A binder for this site on the 4-oxalocrotonate tautomerase-like domain-containing protein from Actinomycetes has to satisfy two kinds of chemistry at once. Aliphatic and aromatic side chains, which favor burial, sit among glutamates, aspartates and arginines, which are costly to take out of water without a polar partner.

The target sequence was: MPHLILYAHEPDLATKEAALIAALTDAIVEVYGEWARADAVVQLVGLAPGRWGIGGAPAKNPAPRVTFGIRDGVFARPDGPEILAALARNVTDAIASVLGEKHRAGTTIEFVGAPDGRTAVAGALVSP

The starting binder was a nanobody of 119 residues: EVQLVESGGGVVQPGGSLRLSCAASGFTLSNYIMSWVRQAPGKGPEWVSSILSYSGYQIYADSVKGRFTISRDNSKNTLYLQMNSLRPEDTALYYCAKETGEDLEPKYSSQGTLVTVSS

Predicted structure:
């Protein structure tokens, strides 16, 4: 199942959490399809000022960072690079539309794949 | 029951055109990524084109860009592949696929439709 963790400076998230979750979910569904909506997970992690370090020092205005979890099979598809590009575009657009256009340029997304047999739900490994 | 039925294949001269259809039943076609895949005699499957779900963004293999167009008609729940400027290398059995699951794993129907491009 696709899951997305967005890390941002807490002041940037304040009052925008519900809108951001909705927009990020839509970004995924526009690529994958409506079947994915019920299973898509979006988590927001706000870091207090002073807790986001860049270059050895607390960052004043860190841009959002995303870890996007998907299954490894998506990377292996022939159209995988363009699927990932569409996801990156849609997620970045969602962030910019809700948090502000100033955040677009610095937004970083890392796609992380889970191999078959390395996801468990309710204490059981998920079949491929 | 999910079913995909391909049609529209045939024999055509190089430079000719064909339009393939894939009628879907048991699911709403626009709720999924849909793909065309082809298999030439003696070769493995080759991905041809995909159309993303709600965005409808179209993706093509380099070998068919500019010549093939993927599309869909949601009122008929049907996927299409317009093939122009056909070449002998396009000769293959063409399948449509529904992409689903966490791996976006293709689900092929059954028969495919044969396209033969020859003089």
């Amino acid at each position: 199942m696709p899951h997305l963790i967005l890390y941002a400076h807490e002041p940037d998230l304040a009052t925008k959490e519900a809108a951001l979750i909705a927009a990020l979910t839509d970004a995924i569904v526009e690529v994958y399809g409506e079947w994915a909506r019920a299973d898509a997970v979006v988590q927001l992690v706000g870091l207090a000022p002073g807790r986001w370090g860049i270059g050895g020092a607390p960052a004043k205005n860190p841009a959002p960072r995303v870890t996007f979890g998907i299954r490894d099979g998506v990377f292996a598809r022939p159209d995988g690079p363009e699927i990932l590009a569409a996801l990156a575009r849609n997620v970045t657009d969602a962030i910019a539309s809700v948090l502000g256009e100033k955040h677009r340029a610095g937004t970083t997304i890392e796609f992380v794949g889970a191999p078959d047999g390395r996801t468990a739900v309710a204490g059981a490994l998920v079949s491929p | 029951e999910v079913q995909l039925v391909e049609s529209g294949g045939g024999v055509v001269q190089p430079g000719g055109s064909l339009r393939l259809s894939c009628a879907a039943s048991g699911f709403t076609l626009s709720n999924y990524i849909m793909s065309w895949v082809r298999q030439a005699p003696g070769k493995g499957p080759e991905w041809v084109s995909s159309i993303l779900s709600y965005s409808g963004y179209q993706i093509y293999a380099d070998s068919v860009k500019g010549r093939f167009t993927i599309s869909r008609d949601n009122s008929k729940n049907t996927l299409y592949l317009q093939m122009n400027s056909l070449r002998p290398e396009d000769t293959a059995l063409y399948y449509c696929a529904k992409e689903t699951g966490e791996d976006l794993e293709p689900k092929y129907s059954s028969q495919g439709t044969l396209v033969t491009v020859s003089s």

All structures and changes in binding described here were computed, and none was measured. Numbering is sequential along each chain and follows no antibody scheme. Each step altered the template, meaning the best design so far, and was compared with it.

The first step was I33V/S53N/E99Y, with one change in each of the binder's recognition loops, or CDRs. Ile33 had rested against target Val31 and Tyr32, Ser53 had grazed the target from Val29 to Glu34, and Glu99 had formed a salt bridge with target Arg77. The changes seemed to leave predicted affinity far lower. No reliable bound arrangement emerged. Lost packing, crowding or the missing charge pair could each have contributed.

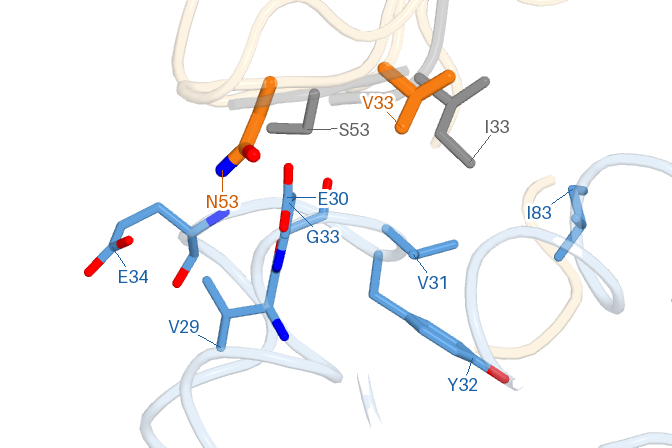
S53N and I33V near target Val29 to Glu34 and Ile83, with old side chains gray, new ones orange and target residues blue. These views use one predicted model apiece and draw its polar contacts as dashes; the text counts only contacts that most of the models share.

N31K lengthened a CDR1 residue that lay against target Glu34 and shared a backbone hydrogen bond with it. Against the template, the variant lost heavily on computed affinity, and its position on the target was uncertain. A lysine beside a glutamate looks attractive, but an exposed charge pair often earns little because water already satisfies both partners.

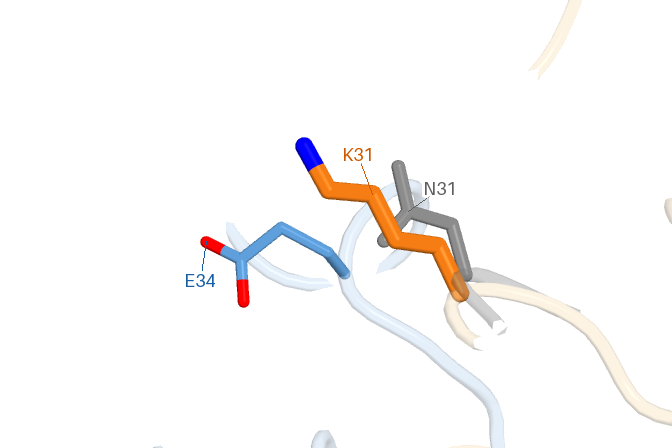
N31K in the binder beside target Glu34.

L52M replaced a CDR2 leucine that only brushed target Val31, Ile83 and Ala86. The prediction was a much poorer binder than the template, with no dependable complex. Such light contacts did not explain the loss, although the branched leucine may have supported the loop better than a flexible methionine.

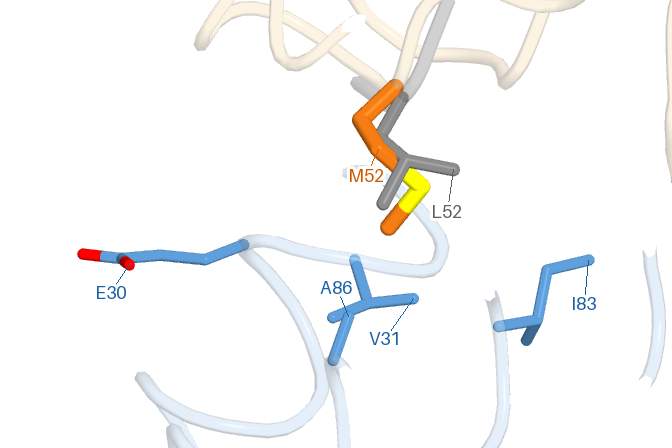
L52M, laid onto the template's pose, near target Val31, Ile83 and Ala86.

Next came S55H/D103V/L104Y. Binder Ser55 had skimmed target Glu30. In CDR3, Asp103 had paired with target Arg71 and touched Gly73, close to the like charge of Asp116, while binder Leu104 had nestled among target Tyr32, Trp35, Val74, Arg77 and Ile83. With these changes in place, the modelled binder appeared to match the template, which was kept.

Val103 made a backbone hydrogen bond to target Arg77, Tyr104 leaned on target Arg77 and Pro78, and His55 had no lasting partner. Binder Thr100 and Glu102 gained contact with target Trp35, but the salt bridges to Arg71 and some packing on Val31 and Met1 disappeared. Gains and losses probably cancelled.

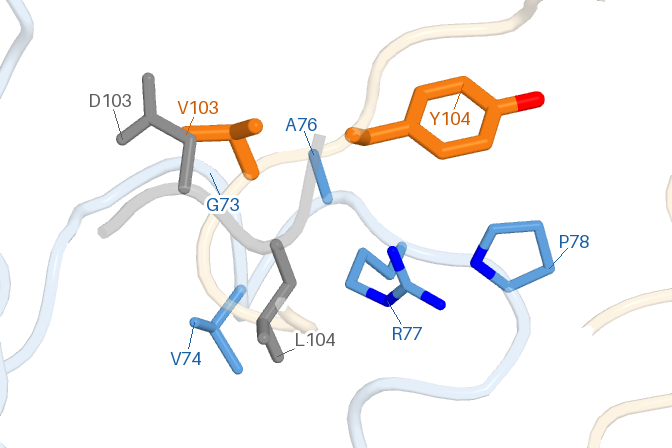
L104Y and D103V near target Val74, Arg77 and Pro78, with the old binder laid onto the new pose.

S53A removed the hydroxyl from the CDR2 serine that grazed target Val29 to Glu34. The calculation flagged a possible affinity gain, and the variant became the template. The backbone of Ala53 now hydrogen bonded to that of target Val31. A small side chain with no hydroxyl to satisfy probably let the two main chains approach more closely.

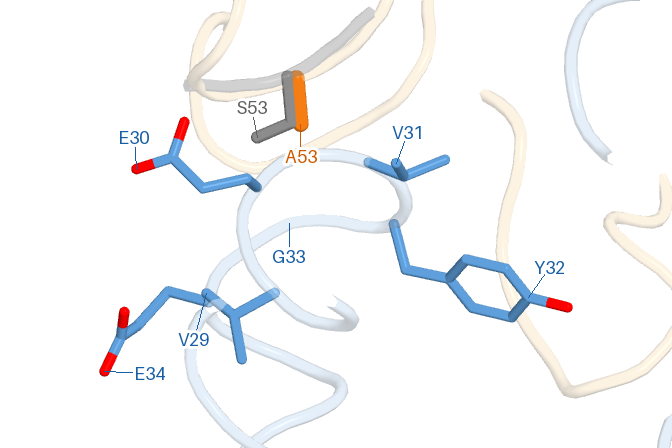
S53A alongside target Val29 to Glu34.

N31K was then tried on the Ala53 template, where binder Asn31 still lay against target Glu34. This variant was no different from the template in predicted binding and was not retained. Lys31 touched Glu34 and formed a backbone hydrogen bond with it, while binder Tyr54 and Ser55 lost their backbone bonds to target Glu30. The same change had been very damaging earlier, which suggests that Ala53 made the interface more tolerant.

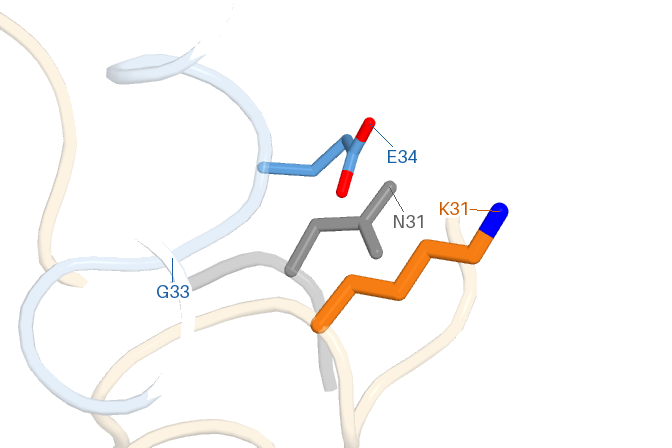
N31K beside target Gly33 and Glu34.

A53L enlarged the binder residue whose backbone bonded to target Val31. This seemed to leave computed affinity far lower, and the binder could not be placed with confidence. Leucine probably needed room that such a close approach between backbones could not provide.

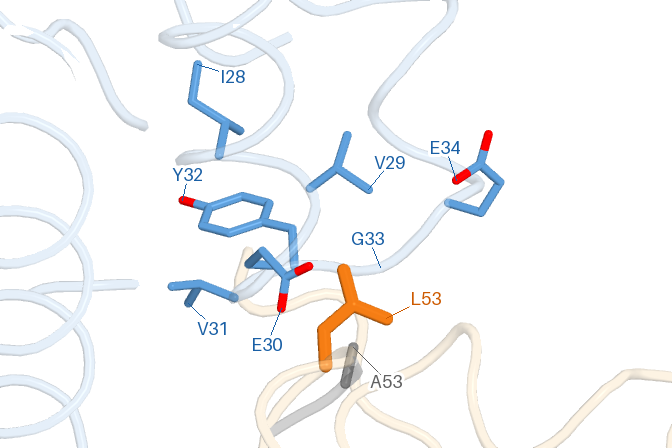
A53L, laid onto the template's pose, beside target Ile28 to Glu34.

T100E altered a CDR3 threonine that scarcely reached target Trp35. Against the template, the variant won on predicted affinity, so the change was carried forward with S53A. Glu100 lay against Trp35, and binder Asp103 added packing on target Arg71. Glutamate's methylene groups can cover part of an aromatic ring while its charge stays in water, so reach may have mattered more than charge.

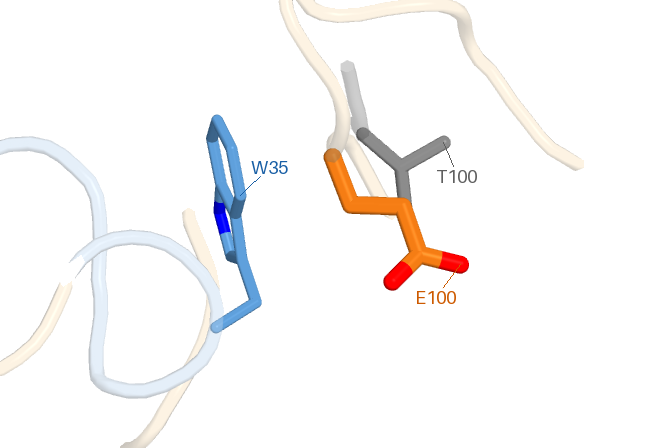
T100E in the binder next to target Trp35.

The following step was I33F/I59S/G101V. Binder Ile33 had contacted target Val31 and Tyr32, Ile59 just beyond the CDR2 loop had met target Asp79 and Glu82, and Gly101 had lightly touched target Trp35. The computed result was a far poorer binder, without a trustworthy pose. Added bulk at 33 or 101 and lost packing at 59 were all plausible causes that this step could not separate.

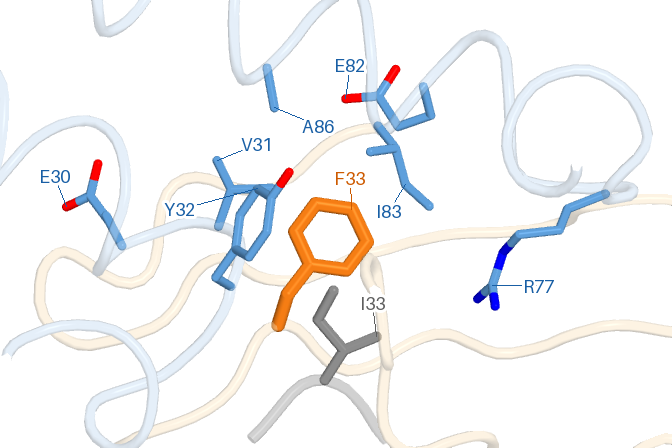
I33F among target Val31, Tyr32, Arg77 and Ile83.

D103Y replaced the binder aspartate that formed a salt bridge with target Arg71 but also sat near target Asp116. With tyrosine in place, predicted binding appeared to match the template, which stayed unchanged. Tyr103 lay against target Arg71 and Pro128. Ring packing and relief from charge repulsion probably just repaid the lost salt bridge.

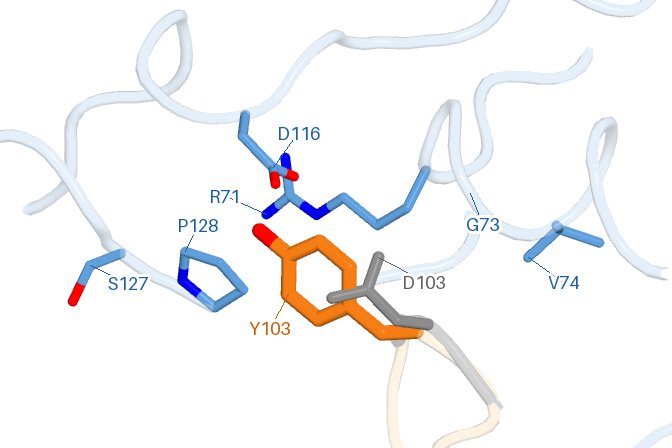
D103Y near target Arg71, Asp116 and Pro128.

I33T/A53F/Y54L changed binder Ile33, which covered target Val31 and Tyr32, and Ala53, with its backbone bond to Val31. It also replaced binder Tyr54, which spread across target Val29, Glu30 and Glu34 and hydrogen bonded to both glutamates. The prediction flagged a possible large loss of affinity and gave no credible complex. Crowding by Phe53 would fit the result with leucine there, but the other changes also removed side chains that had packed against the target.

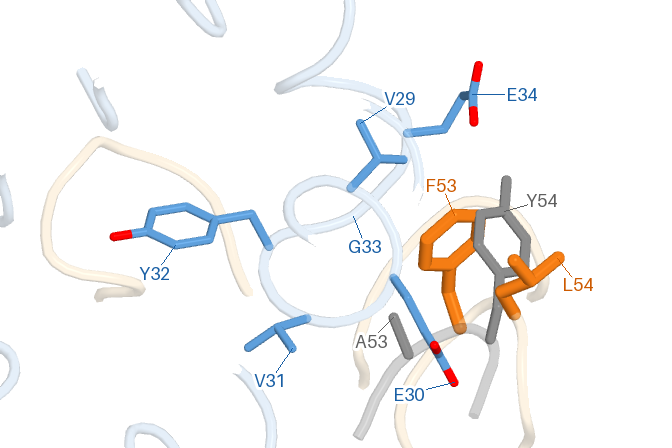
A53F and Y54L beside target Val29 to Glu34.

E102I exchanged a CDR3 glutamate that touched target Met1 and Arg71 and hydrogen bonded to the Met1 backbone. The variant was predicted to be a weaker binder than the template. Ile102 kept both packing partners but lost the hydrogen bond, and contact with target Trp35 passed from binder Glu100 to Leu104. The carboxylate probably supplied something that nonpolar contact could not replace.

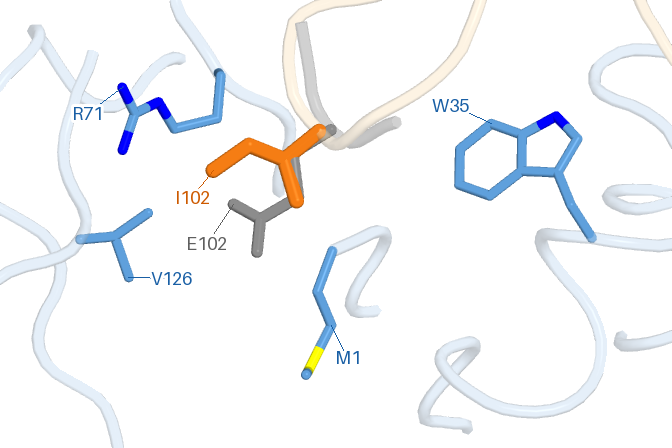
E102I near target Met1, Trp35 and Arg71.

G101F put a ring on the CDR3 glycine at the edge of target Trp35. The change seemed to leave modelled affinity lower. Phe101 did reach target Tyr32, Val74 and Ile83, but binder Asp103 lost its salt bridge and packing with target Arg71, and binder Ser55 lost a backbone bond to target Glu30. Accommodating the ring apparently cost more elsewhere than it gained locally.

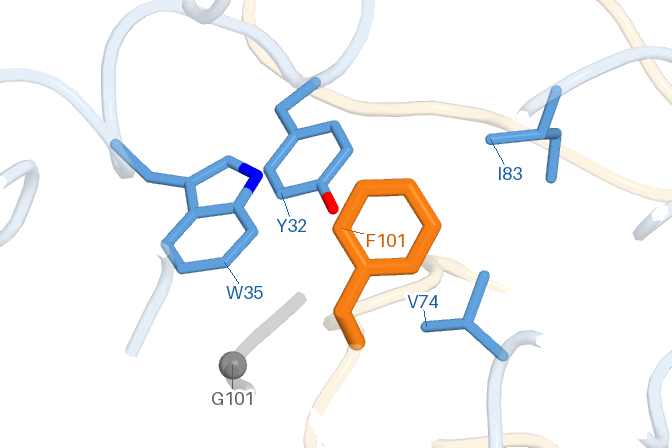
G101F among target Tyr32, Trp35, Val74 and Ile83, with the old binder laid onto the new pose.

L29V/D103Y/E105T again replaced the aspartate paired with target Arg71, this time along with binder Leu29 and Glu105, neither of which had a steady target contact. Against the template, the variant won on computed affinity, and all three changes were carried forward.

Tyr103 hydrogen bonded to target Arg71 and lay against Arg71, Ser127 and Pro128, while binder Val29 and Thr105 had no persistent target partners. Because D103Y alone had only tied, one or both of the accompanying changes probably helped, perhaps by adjusting loop shape.

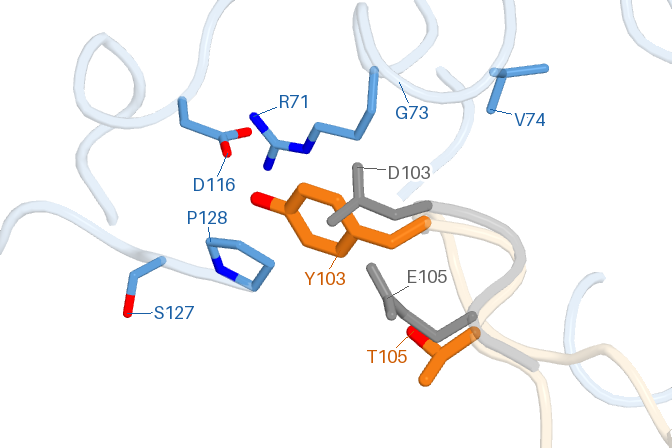
D103Y and E105T, with target Arg71, Asp116, Ser127 and Pro128.

I59L moved the branch point of the binder side chain resting on target Asp79 and Glu82. The expected result was a far poorer binder than the template. Leu59 kept both contacts, but binder Glu99 came close to the like charge of target Asp79, and binder Ser55 lost a hydrogen bond to the backbone of target Glu30. The new shape may have shifted the binder, although these differences only partly explained so large a loss.

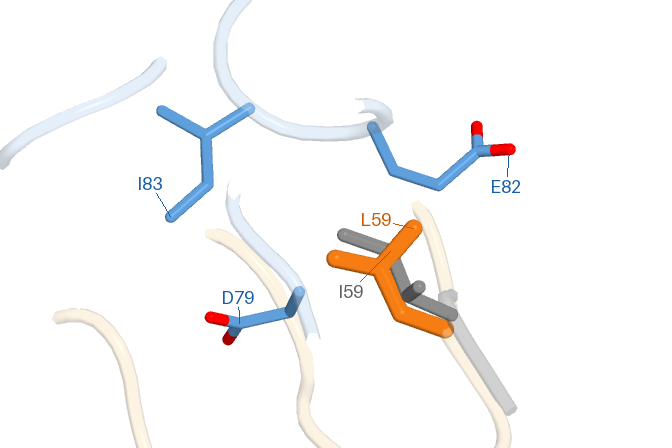
I59L beside target Asp79, Glu82 and Ile83.

Y32F took the hydroxyl from the binder's own Tyr32, which lay against target Trp35. With phenylalanine in place, the binder appeared to match the template in predicted affinity, and the change was not kept. Phe32 preserved the contact, and binder Glu99 added packing on target Arg77. The ring was probably the useful part of this residue.

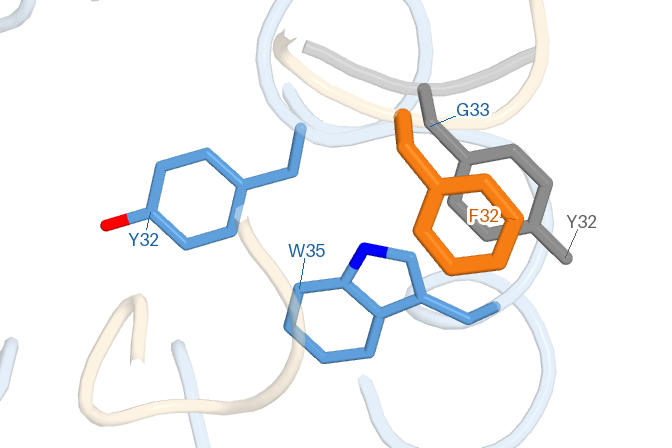
Y32F in the binder near target Tyr32, Gly33 and Trp35.

The best design overall carried L29V/S53A/T100E/D103Y/E105T. It had a confidently modelled interface and ranked far above the start in predicted binding.

Its sequence was: EVQLVESGGGVVQPGGSLRLSCAASGFTVSNYIMSWVRQAPGKGPEWVSSILAYSGYQIYADSVKGRFTISRDNSKNTLYLQMNSLRPEDTALYYCAKEEGEYLTPKYSSQGTLVTVSS

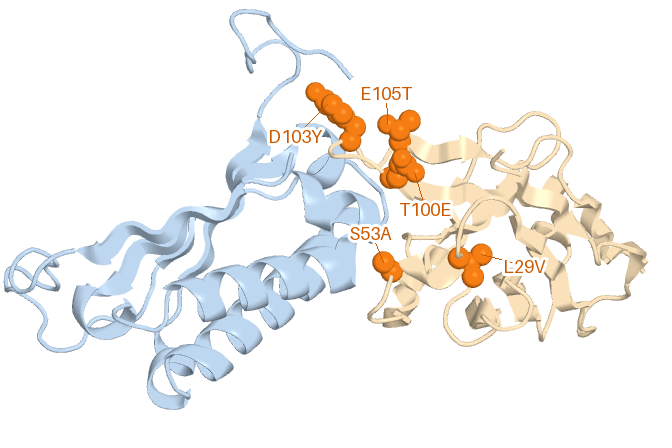
The whole final complex, with the target pale blue, the binder pale orange and side chains that differ from the start as orange spheres.

The predictions favored a binder whose CDR2 lay close against target Val29 to Glu34, with a small alanine at 53 and backbone hydrogen bonds from Ala53, Tyr54 and Ser55. Around it, they favored keeping Ile33 over target Val31 and Tyr32, leucine at 52, and isoleucine at 59, which joined binder Trp47 and Ser50 at target Asp79. Target Trp35 was well served by an aromatic ring at binder position 32 and the reach of glutamate at 100.

Elsewhere in CDR3, the preferred design paired Glu99 with target Arg77, set Glu102 against target Met1 and Arg71, and placed Leu104 on target Tyr32 and Val74. Tyrosine at 103 came out ahead only in the company of Val29 and Thr105 in the binder. The predictions disfavored bulk at 53 or 101, a nonpolar isoleucine at 102, and even the conservative exchanges tried at 52 and 59.